The target was a LysR family transcriptional regulator from the Asgard group, possibly a single domain of it: MSSSDEVLAKVAPEWKLWLEYDGEYVFGPGAYAILKSIDEEGTITAGAAALDMSYRYAWGIVKDIEKKLGVRILETYRGGNVGGGGAKITPEGRKLMNLFAAAKNKLESATADFRNES

The starting binder was a nanobody, numbered sequentially along its chain: QVQLVESGGGLVQPGGSLRLSCAASGFTLIKGAVGWFRQDPGKEREFVAALSAYGVTSAYADSVKGRFTISRDNAKNTLYLQMNNPKPEDTAVYYCARSNSENLAYRPALYPYWGQGTQVTVSS

Modelled complex:
């Protein structure tokens, strides 16, 4: 294999995916990660920490989405007497995550031949 | 200094189970696509499974679907491959790899970072 063939074997199409509402950006990979991490950890604080993010930053992302869409995507509640609260993804939040993942799957399938071929 | 270190390989009986681990240091696994590959002597590395950045999507080689599960523990910065019901043809050296892309990658050439590999042998 020639030197140029080795270089070109590393070339592949790339793309980015986000969701919009009324022409505005509302949801991307970071939002997906935040919601998924909160879902797995049970609190915003632990979910943010698992991503090496502050609570304020993670919460800000969630609040921005809710403001743009006019729906709640995360539900918070008091978790008991140890001072820990909880967080739960709403059905609307889950639908956004599922839409994003489904769309990403389709794009990955569409580009798989280029990413799988030299 | 970026490192990926596989562990958990060994001898396993058909129908049993084995879990491979890949501990990362010097970078955060969740921010890029990560995958498992395997290699028979004298052959090219073969795709086994991958996760995209943030775990949005996953993919499996047809030969392992329903038997193997890729997962990641973000707190431990560790990638896993759960191998259930292994078959003799799953015998290989298994490598973990990390891409700079957020999107799934199937070809070894698209992964700049690799571990040293761990041997899995499924007895006949």
């Amino acid at each position: 294999m020639s030197s140029s063939d080795e270089v070109l074997a590393k070339v592949a199409p790339e793309w980015k995916l986000w969701l919009e509402y009324d022409g505005e950006y509302v949801f991307g990979p970071g939002a997906y990660a935040i919601l998924k991490s909160i879902d797995e950890e049970g609190t915003i604080t632990a979910g943010a920490a698992a991503l090496d993010m502050s609570y304020r930053y993670a919460w800000g992302i969630v609040k921005d989405i809710e403001k743009k869409l006019g729906v709640r995507i995360l539900e918070t509640y008091r978790g008991g007497n140890v001072g820990g609260g909880g967080a739960k993804i709403t059905p609307e939040g889950r639908k956004l995550m599922n839409l994003f993942a489904a769309a990403k799957n389709k794009l990955e399938s569409a580009t798989a031949d280029f990413r799988n071929e030299s | 200094q970026v490192q990926l270190v596989e562990s958990g390989g060994g001898l396993v009986q058909p129908g049993g189970s084995l879990r491979l681990s890949c501990a990362a240091s010097g970078f955060t696994l969740i921010k890029g696509a990560v995958g498992w590959f395997r290699q028979d002597p004298g052959k090219e590395r073969e795709f086994v499974a991958a996760l995209s950045a943030y775990g949005v999507t996953s993919a499996y080689a047809d030969s392992v679907k329903g038997r193997f599960t890729i997962s990641r523990d973000n707190a431990k910065n560790t990638l896993y491959l759960q191998m259930n019901n292994p078959k003799p043809e799953d015998t290989a050296v298994y490598y973990c790899a990390r891409s700079n892309s957020e999107n799934l990658a199937y070809r070894p050439a698209l992964y700049p970072y690799w571990g040293q590999g761990t041997q899995v042998t499924v007895s006949s």

The site combined a helical surface on the target, including Tyr32, Phe100, Lys104 and Glu108, with loops spanning Val11 to Trp15 and Ala112 to Arg115. The nanobody's CDR2 lay against the helices, and its CDR3 reached the loops. All structures and binding outcomes here were computed rather than measured.

## Variant 1: A105R and A109D

In CDR3, Ala105 only grazed the target's Arg115, and Ala109 its Ala9 and Lys10. Predicted binding was improved, making this variant the current lead. Arg105 formed a salt bridge with the target's Glu14 and a hydrogen bond to the Pro13 backbone, while Asp109 paired with Arg115. Complementary charges probably put two underused positions to work.

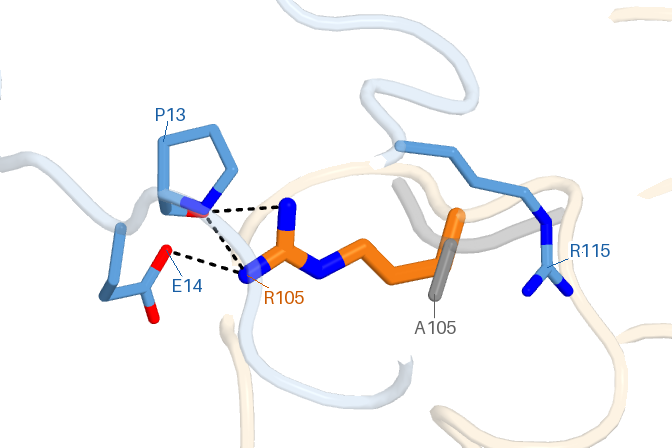
A105R beside the target's Pro13, Glu14 and Arg115, with the old side chain gray, the new one orange and target residues blue. Here and below, any dashes link polar atoms that lie close in one sampled model; only those that persist from model to model count as bonds in the text.

## Variant 2: N103M and R107Y

Asn103 hydrogen-bonded to the target's Glu14, Lys104 and Trp15 backbone. Arg107 bonded to its Ala9 backbone and lay against Asp113 and Arg115. The variant came out far behind in the prediction, with no reliable placement on the target. Methionine cannot reproduce an amide's hydrogen bonds, though the tyrosine may also have contributed.

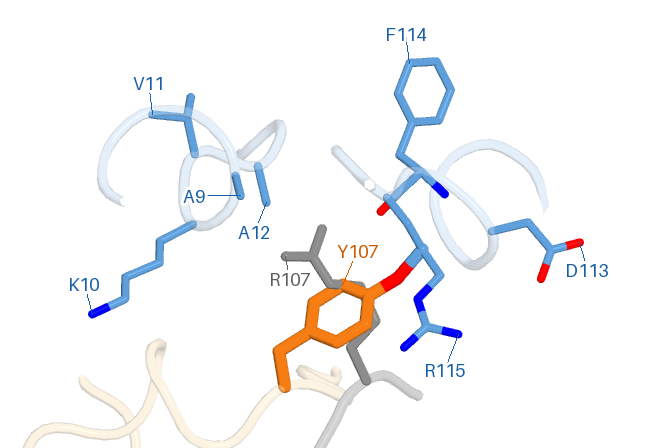
R107Y near the target's Ala9, Asp113 and Arg115.

## Variant 3: V56E and Y106K

Val56 of CDR2 sat among the target's Tyr32, Phe100, Ala101 and Lys104, while Tyr106 of CDR3 rested on Ala112. This pair underperformed in silico. Glu56 lost touch with Ala101, although Lys106 added contact with Asp113 and a backbone hydrogen bond to Ala112. A charge on that largely nonpolar patch around Phe100 was a plausible cost.

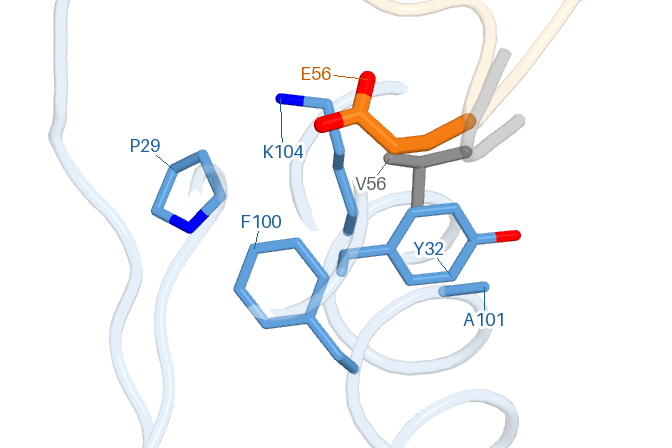
V56E among the target's Tyr32, Phe100, Ala101 and Lys104.

## Variant 4: Y54E and S101H

The binder's Tyr54 leaned on the target's Ala33 and Leu51, and its Ser101 hydrogen-bonded to Glu14. Predicted binding was reduced. The nanobody shifted, with Glu54 forming a salt bridge to the target's Lys104 and His101 finding no lasting partner. The binder's Thr57 and Arg105 also lost hydrogen bonds, so the new ion pair apparently did not repay the disruption.

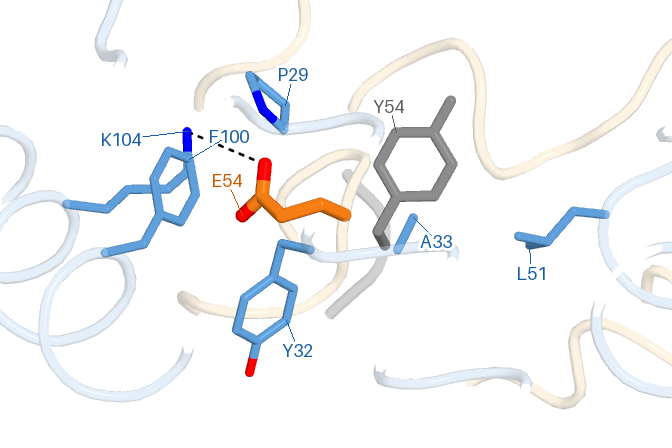
Y54E with the target's Tyr32, Ala33, Leu51, Phe100 and Lys104.

## Variant 5: T57W and Y106R

Thr57 touched the target's Lys104 and Asn105 and hydrogen-bonded to Glu108, while Tyr106 met Ala112. By the model, the variant was much less likely to bind, and its position was uncertain. Tryptophan may have been too bulky for the threonine's place against the helix, but the arginine's effect could not be separated.

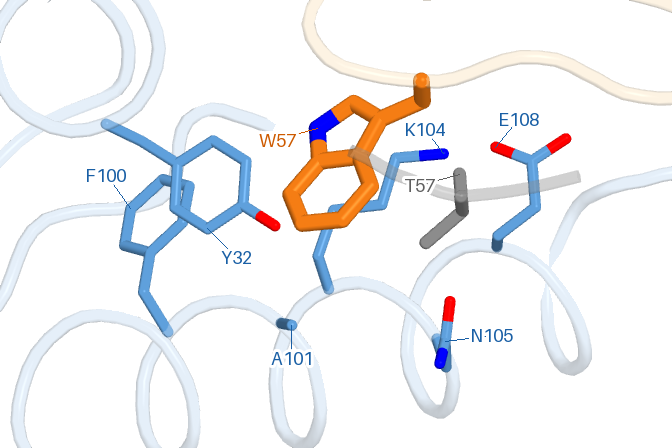
T57W near the target's Lys104, Asn105 and Glu108.

## Variant 6: T57S and R107Y

Thr57 lay along the target's Lys104, Asn105 and Glu108, and Arg107 reached the Ala9 backbone. The combination was predicted to be strongly deleterious. Ser57 kept the hydrogen bond to Glu108 but lost the snug fit. Tyr107 settled against Asp113, Phe114 and Arg115, giving up Ala9. Both variants with R107Y had fared badly, suggesting that arginine's reach mattered despite the like charge of Arg115 nearby.

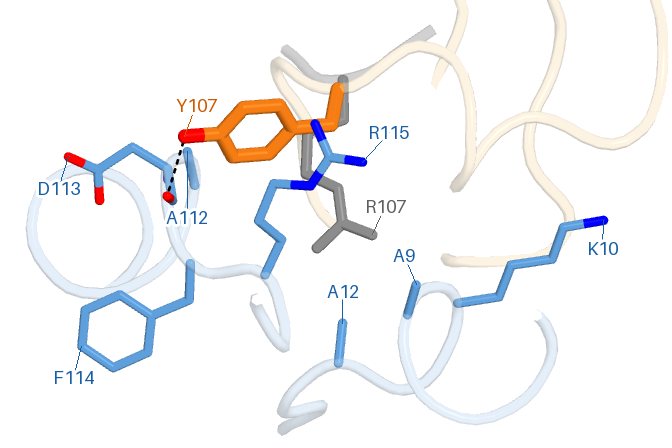
R107Y with the target's Ala9, Asp113, Phe114 and Arg115.

## Variant 7: S101D and N103D

The binder's Ser101 and Asn103 both hydrogen-bonded to the target's Glu14. Predicted binding fell sharply, and no dependable complex emerged. The likely reason was that two hydrogen-bond donors had become negative charges facing another carboxylate.

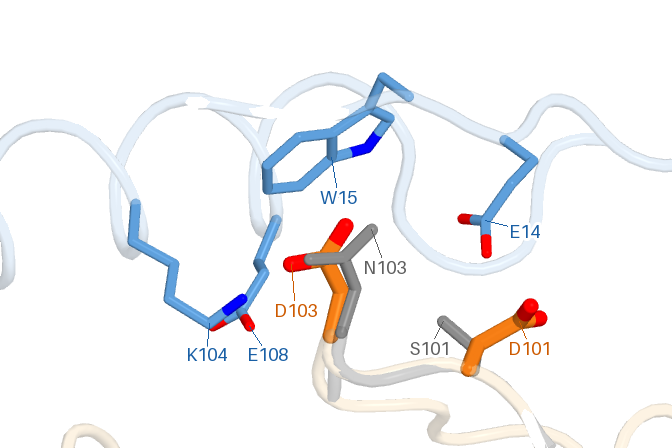
S101D and N103D, laid onto the earlier design's pose, near the target's Glu14, Trp15 and Lys104.

## Variant 8: E102Y and L104A

Glu102 merely brushed the target's Pro29 and Lys104. The binder's Leu104 rested against Glu108 and hydrogen-bonded to it through its own backbone. This variant underperformed badly in silico and could not be placed with confidence. Alanine may have left too little side chain to support the loop, or tyrosine may have crowded it.

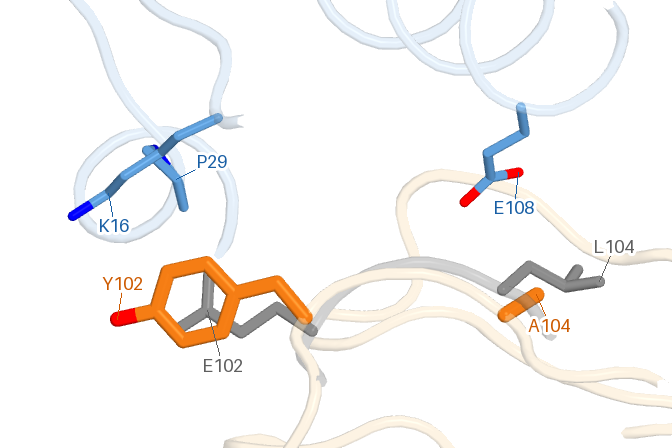
E102Y and L104A near the target's Lys16, Pro29 and Glu108.

## Variant 9: G55D and V56I

Gly55 made only glancing contact with the target's Tyr32 and Lys36, while Val56 occupied the patch around Phe100. The variant came out ahead in the prediction and became the current lead. Ile56 kept valine's contacts and also reached Pro29, probably filling the patch better. Asp55 stayed peripheral near Lys36, and the nanobody's framework residue Asn74 gained a hydrogen bond to the target's Ala50 backbone.

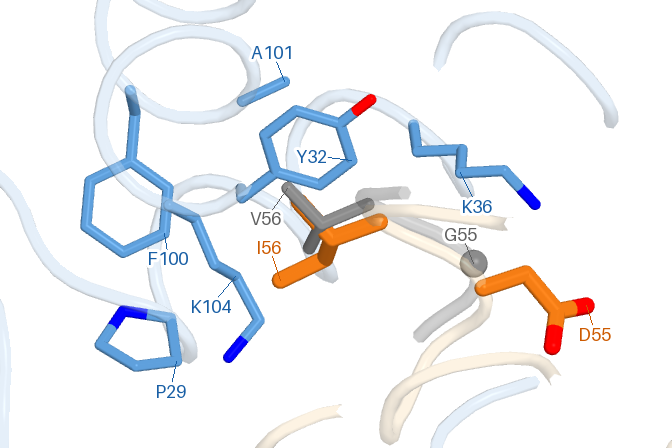
G55D and V56I with the target's Pro29, Tyr32, Lys36 and Phe100.

## Variant 10: I56S and L104V

Ile56 spanned the target's Pro29, Tyr32, Phe100, Ala101 and Lys104, and the binder's Leu104 met Glu108. The model rated this variant less likely to bind. Ser56 retained only Tyr32, whereas Val104 preserved leucine's contacts. Lost hydrophobic coverage at position 56 was the more apparent explanation.

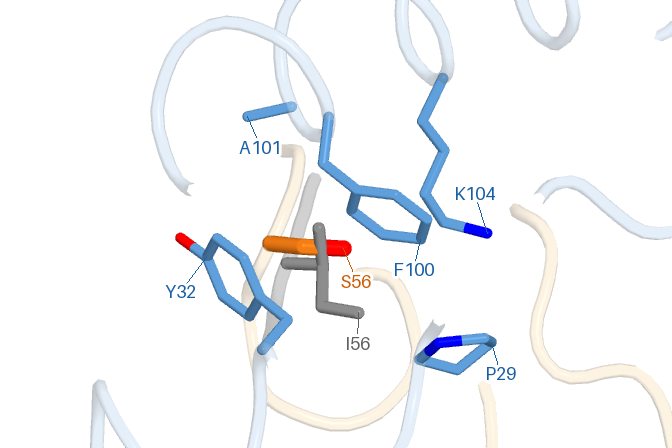
I56S facing the target's Pro29, Tyr32, Phe100, Ala101 and Lys104.

## Variant 11: R105A and D109A

These mutations restored the original alanines. Arg105 engaged the target's Pro13 and Glu14, while Asp109 by now only skimmed Lys10. The reversal was predicted to be deleterious. Ala105 had no persistent contact, Ala109 remained marginal, and Arg107 lost a hydrogen bond it had been making to the target's Lys10 backbone. This pointed to Arg105 as the more useful of the pair, without isolating it.

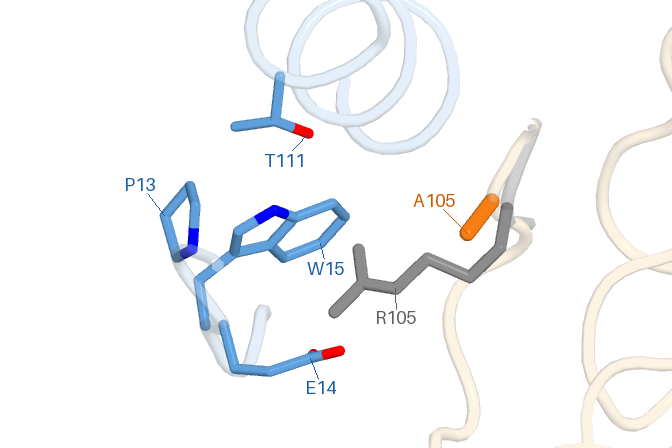
R105A beside the target's Pro13 and Glu14.

## Variant 12: N103Q and Y106F

Asn103 linked the target's Glu14, Trp15 and Lys104, and Tyr106 lay on Ala112. The variant came out behind in the prediction. Gln103 kept the hydrogen bonds and added contact with Glu108, and Phe106 stayed on Ala112. Arg107 lost its bond to the Lys10 backbone, but the contacts offered no clear explanation.

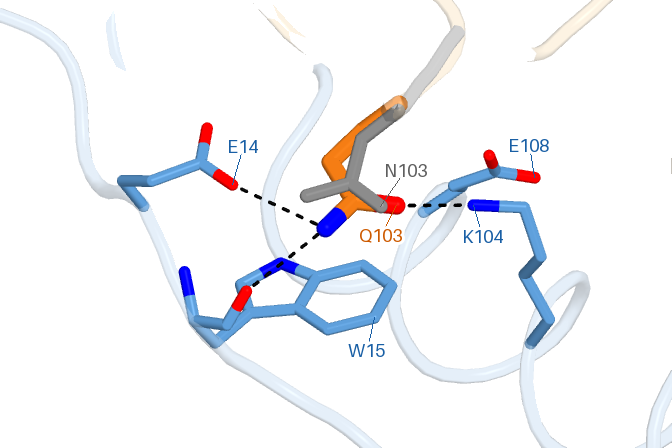
N103Q among the target's Glu14, Trp15, Lys104 and Glu108.

## Variant 13: I56D and T57S

Ile56 covered the patch around the target's Phe100, with Thr57 alongside at Glu108. Predicted binding was greatly reduced, leaving no trustworthy binding arrangement. Aspartate probably suited the nonpolar surface poorly, in keeping with glutamate and serine at position 56. However, T57S had also appeared in another large decline.

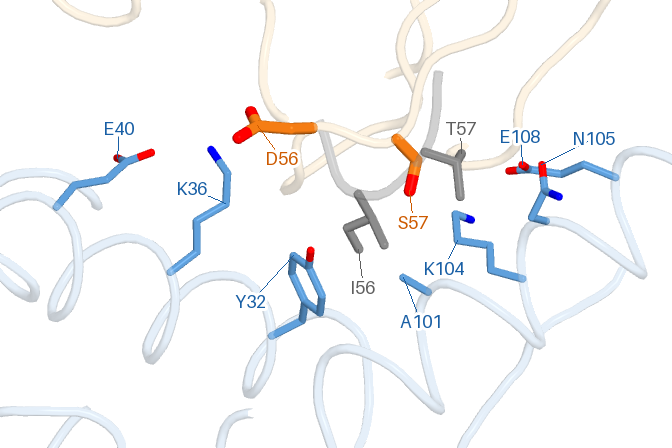
I56D and T57S, laid onto the earlier design's pose, near the target's Tyr32, Ala101, Lys104 and Glu108.

## Variant 14: E102K and L104M

Glu102 sat loosely near the target's Pro29 and Lys104, while the binder's Leu104 lay against Glu108. The pair underperformed in silico. Lys102 hardly engaged the target, and Met104 kept leucine's contacts. Thr57 fitted less closely against Glu108 and Arg107 lost its bond to Lys10, so the cost may have been indirect.

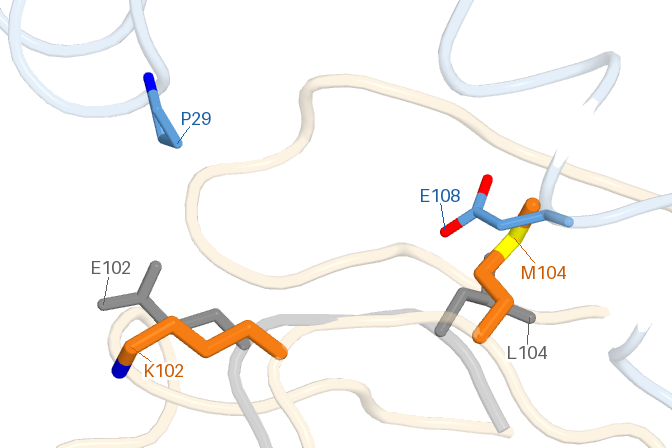
E102K and L104M near the target's Pro29 and Glu108.

## Variant 15: D55S and S101D

Asp55 lightly touched the target's Lys36, and Ser101 hydrogen-bonded to Glu14. By the model, the variant was less likely to bind. Ser55 remained peripheral, while Asp101 put a negative charge beside Glu14, and the binder's Asn74 and Arg107 lost hydrogen bonds to the target backbone. Repulsion from Glu14 would fit both variants carrying S101D.

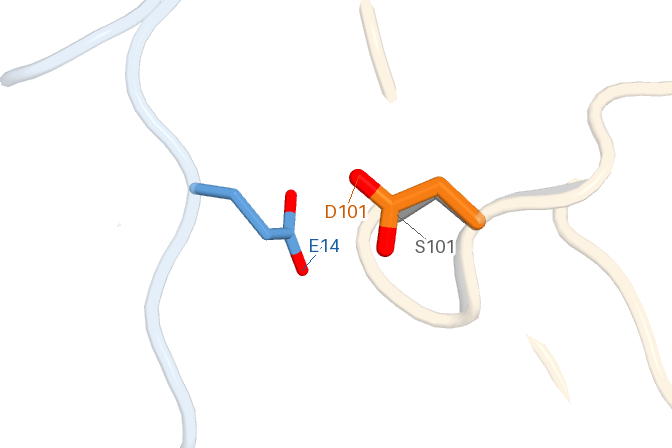
S101D beside the target's Glu14.

## Variant 16: L104I and Y106L

The binder's Leu104 contacted the target's Glu108, and Tyr106 contacted Ala112. These mutations were predicted to be beneficial and were carried forward. Ile104 preserved the Glu108 contacts. Leu106 touched both Ala112 and Asp113 and made a backbone-to-backbone hydrogen bond with Ala112. The loop may have seated more closely, although similar contacts had appeared in variants that fell behind and could not be the whole explanation.

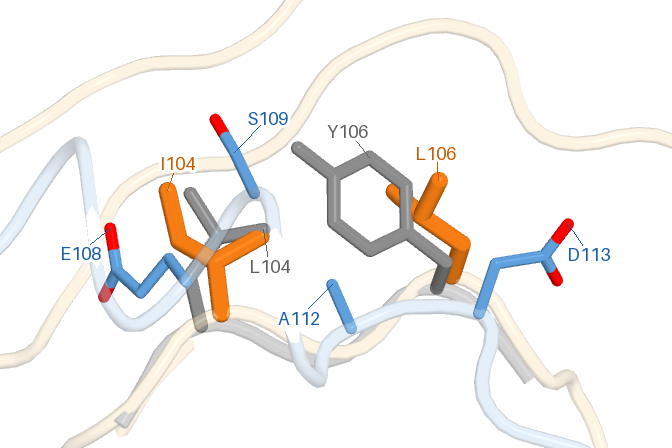
L104I and Y106L along the target's Glu108, Ala112 and Asp113.

## The resulting design

Variant 16 was the best overall, carrying G55D, V56I, L104I, A105R, Y106L and A109D. It came out far ahead of the starting nanobody in the prediction, with a confidently modelled interface.

Its sequence was: QVQLVESGGGLVQPGGSLRLSCAASGFTLIKGAVGWFRQDPGKEREFVAALSAYDITSAYADSVKGRFTISRDNAKNTLYLQMNNPKPEDTAVYYCARSNSENIRLRPDLYPYWGQGTQVTVSS

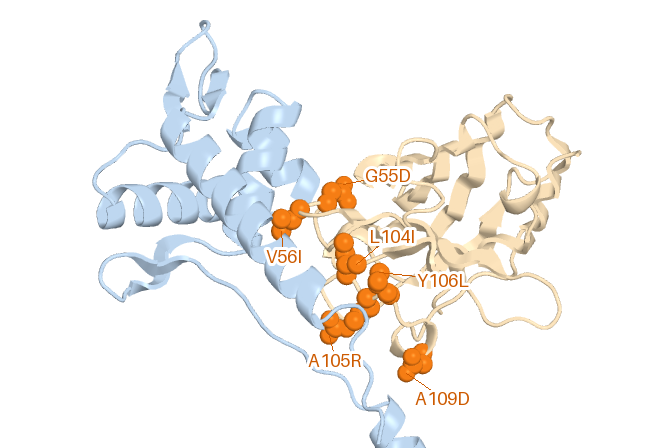
The final complex, with the target pale blue, the binder pale orange and side chains that differ from the start as orange spheres.

## What this target wants

Because mutations came in pairs, preferences at single positions remained inferences. In CDR2, the predictions favored a branched hydrophobic residue at position 56, with isoleucine covering the target's Pro29, Tyr32 and Phe100. On either side, they favored keeping Tyr54 against Ala33 and Leu51, and Thr57 bonded to Glu108.

In CDR3, they favored hydrogen-bond donors and positive charge around the target's Glu14, supplied by Ser101, Asn103 and Arg105. Aliphatic Ile104 and Leu106 suited the stretch from the target's Glu108 to Asp113, while Arg107 reached the backbone of its Lys10 and Phe114.

The predictions disfavored acids facing Glu14, polar or charged residues at position 56, replacing Thr57, and tyrosine at 107. Even conservative swaps that kept their contacts could come out behind.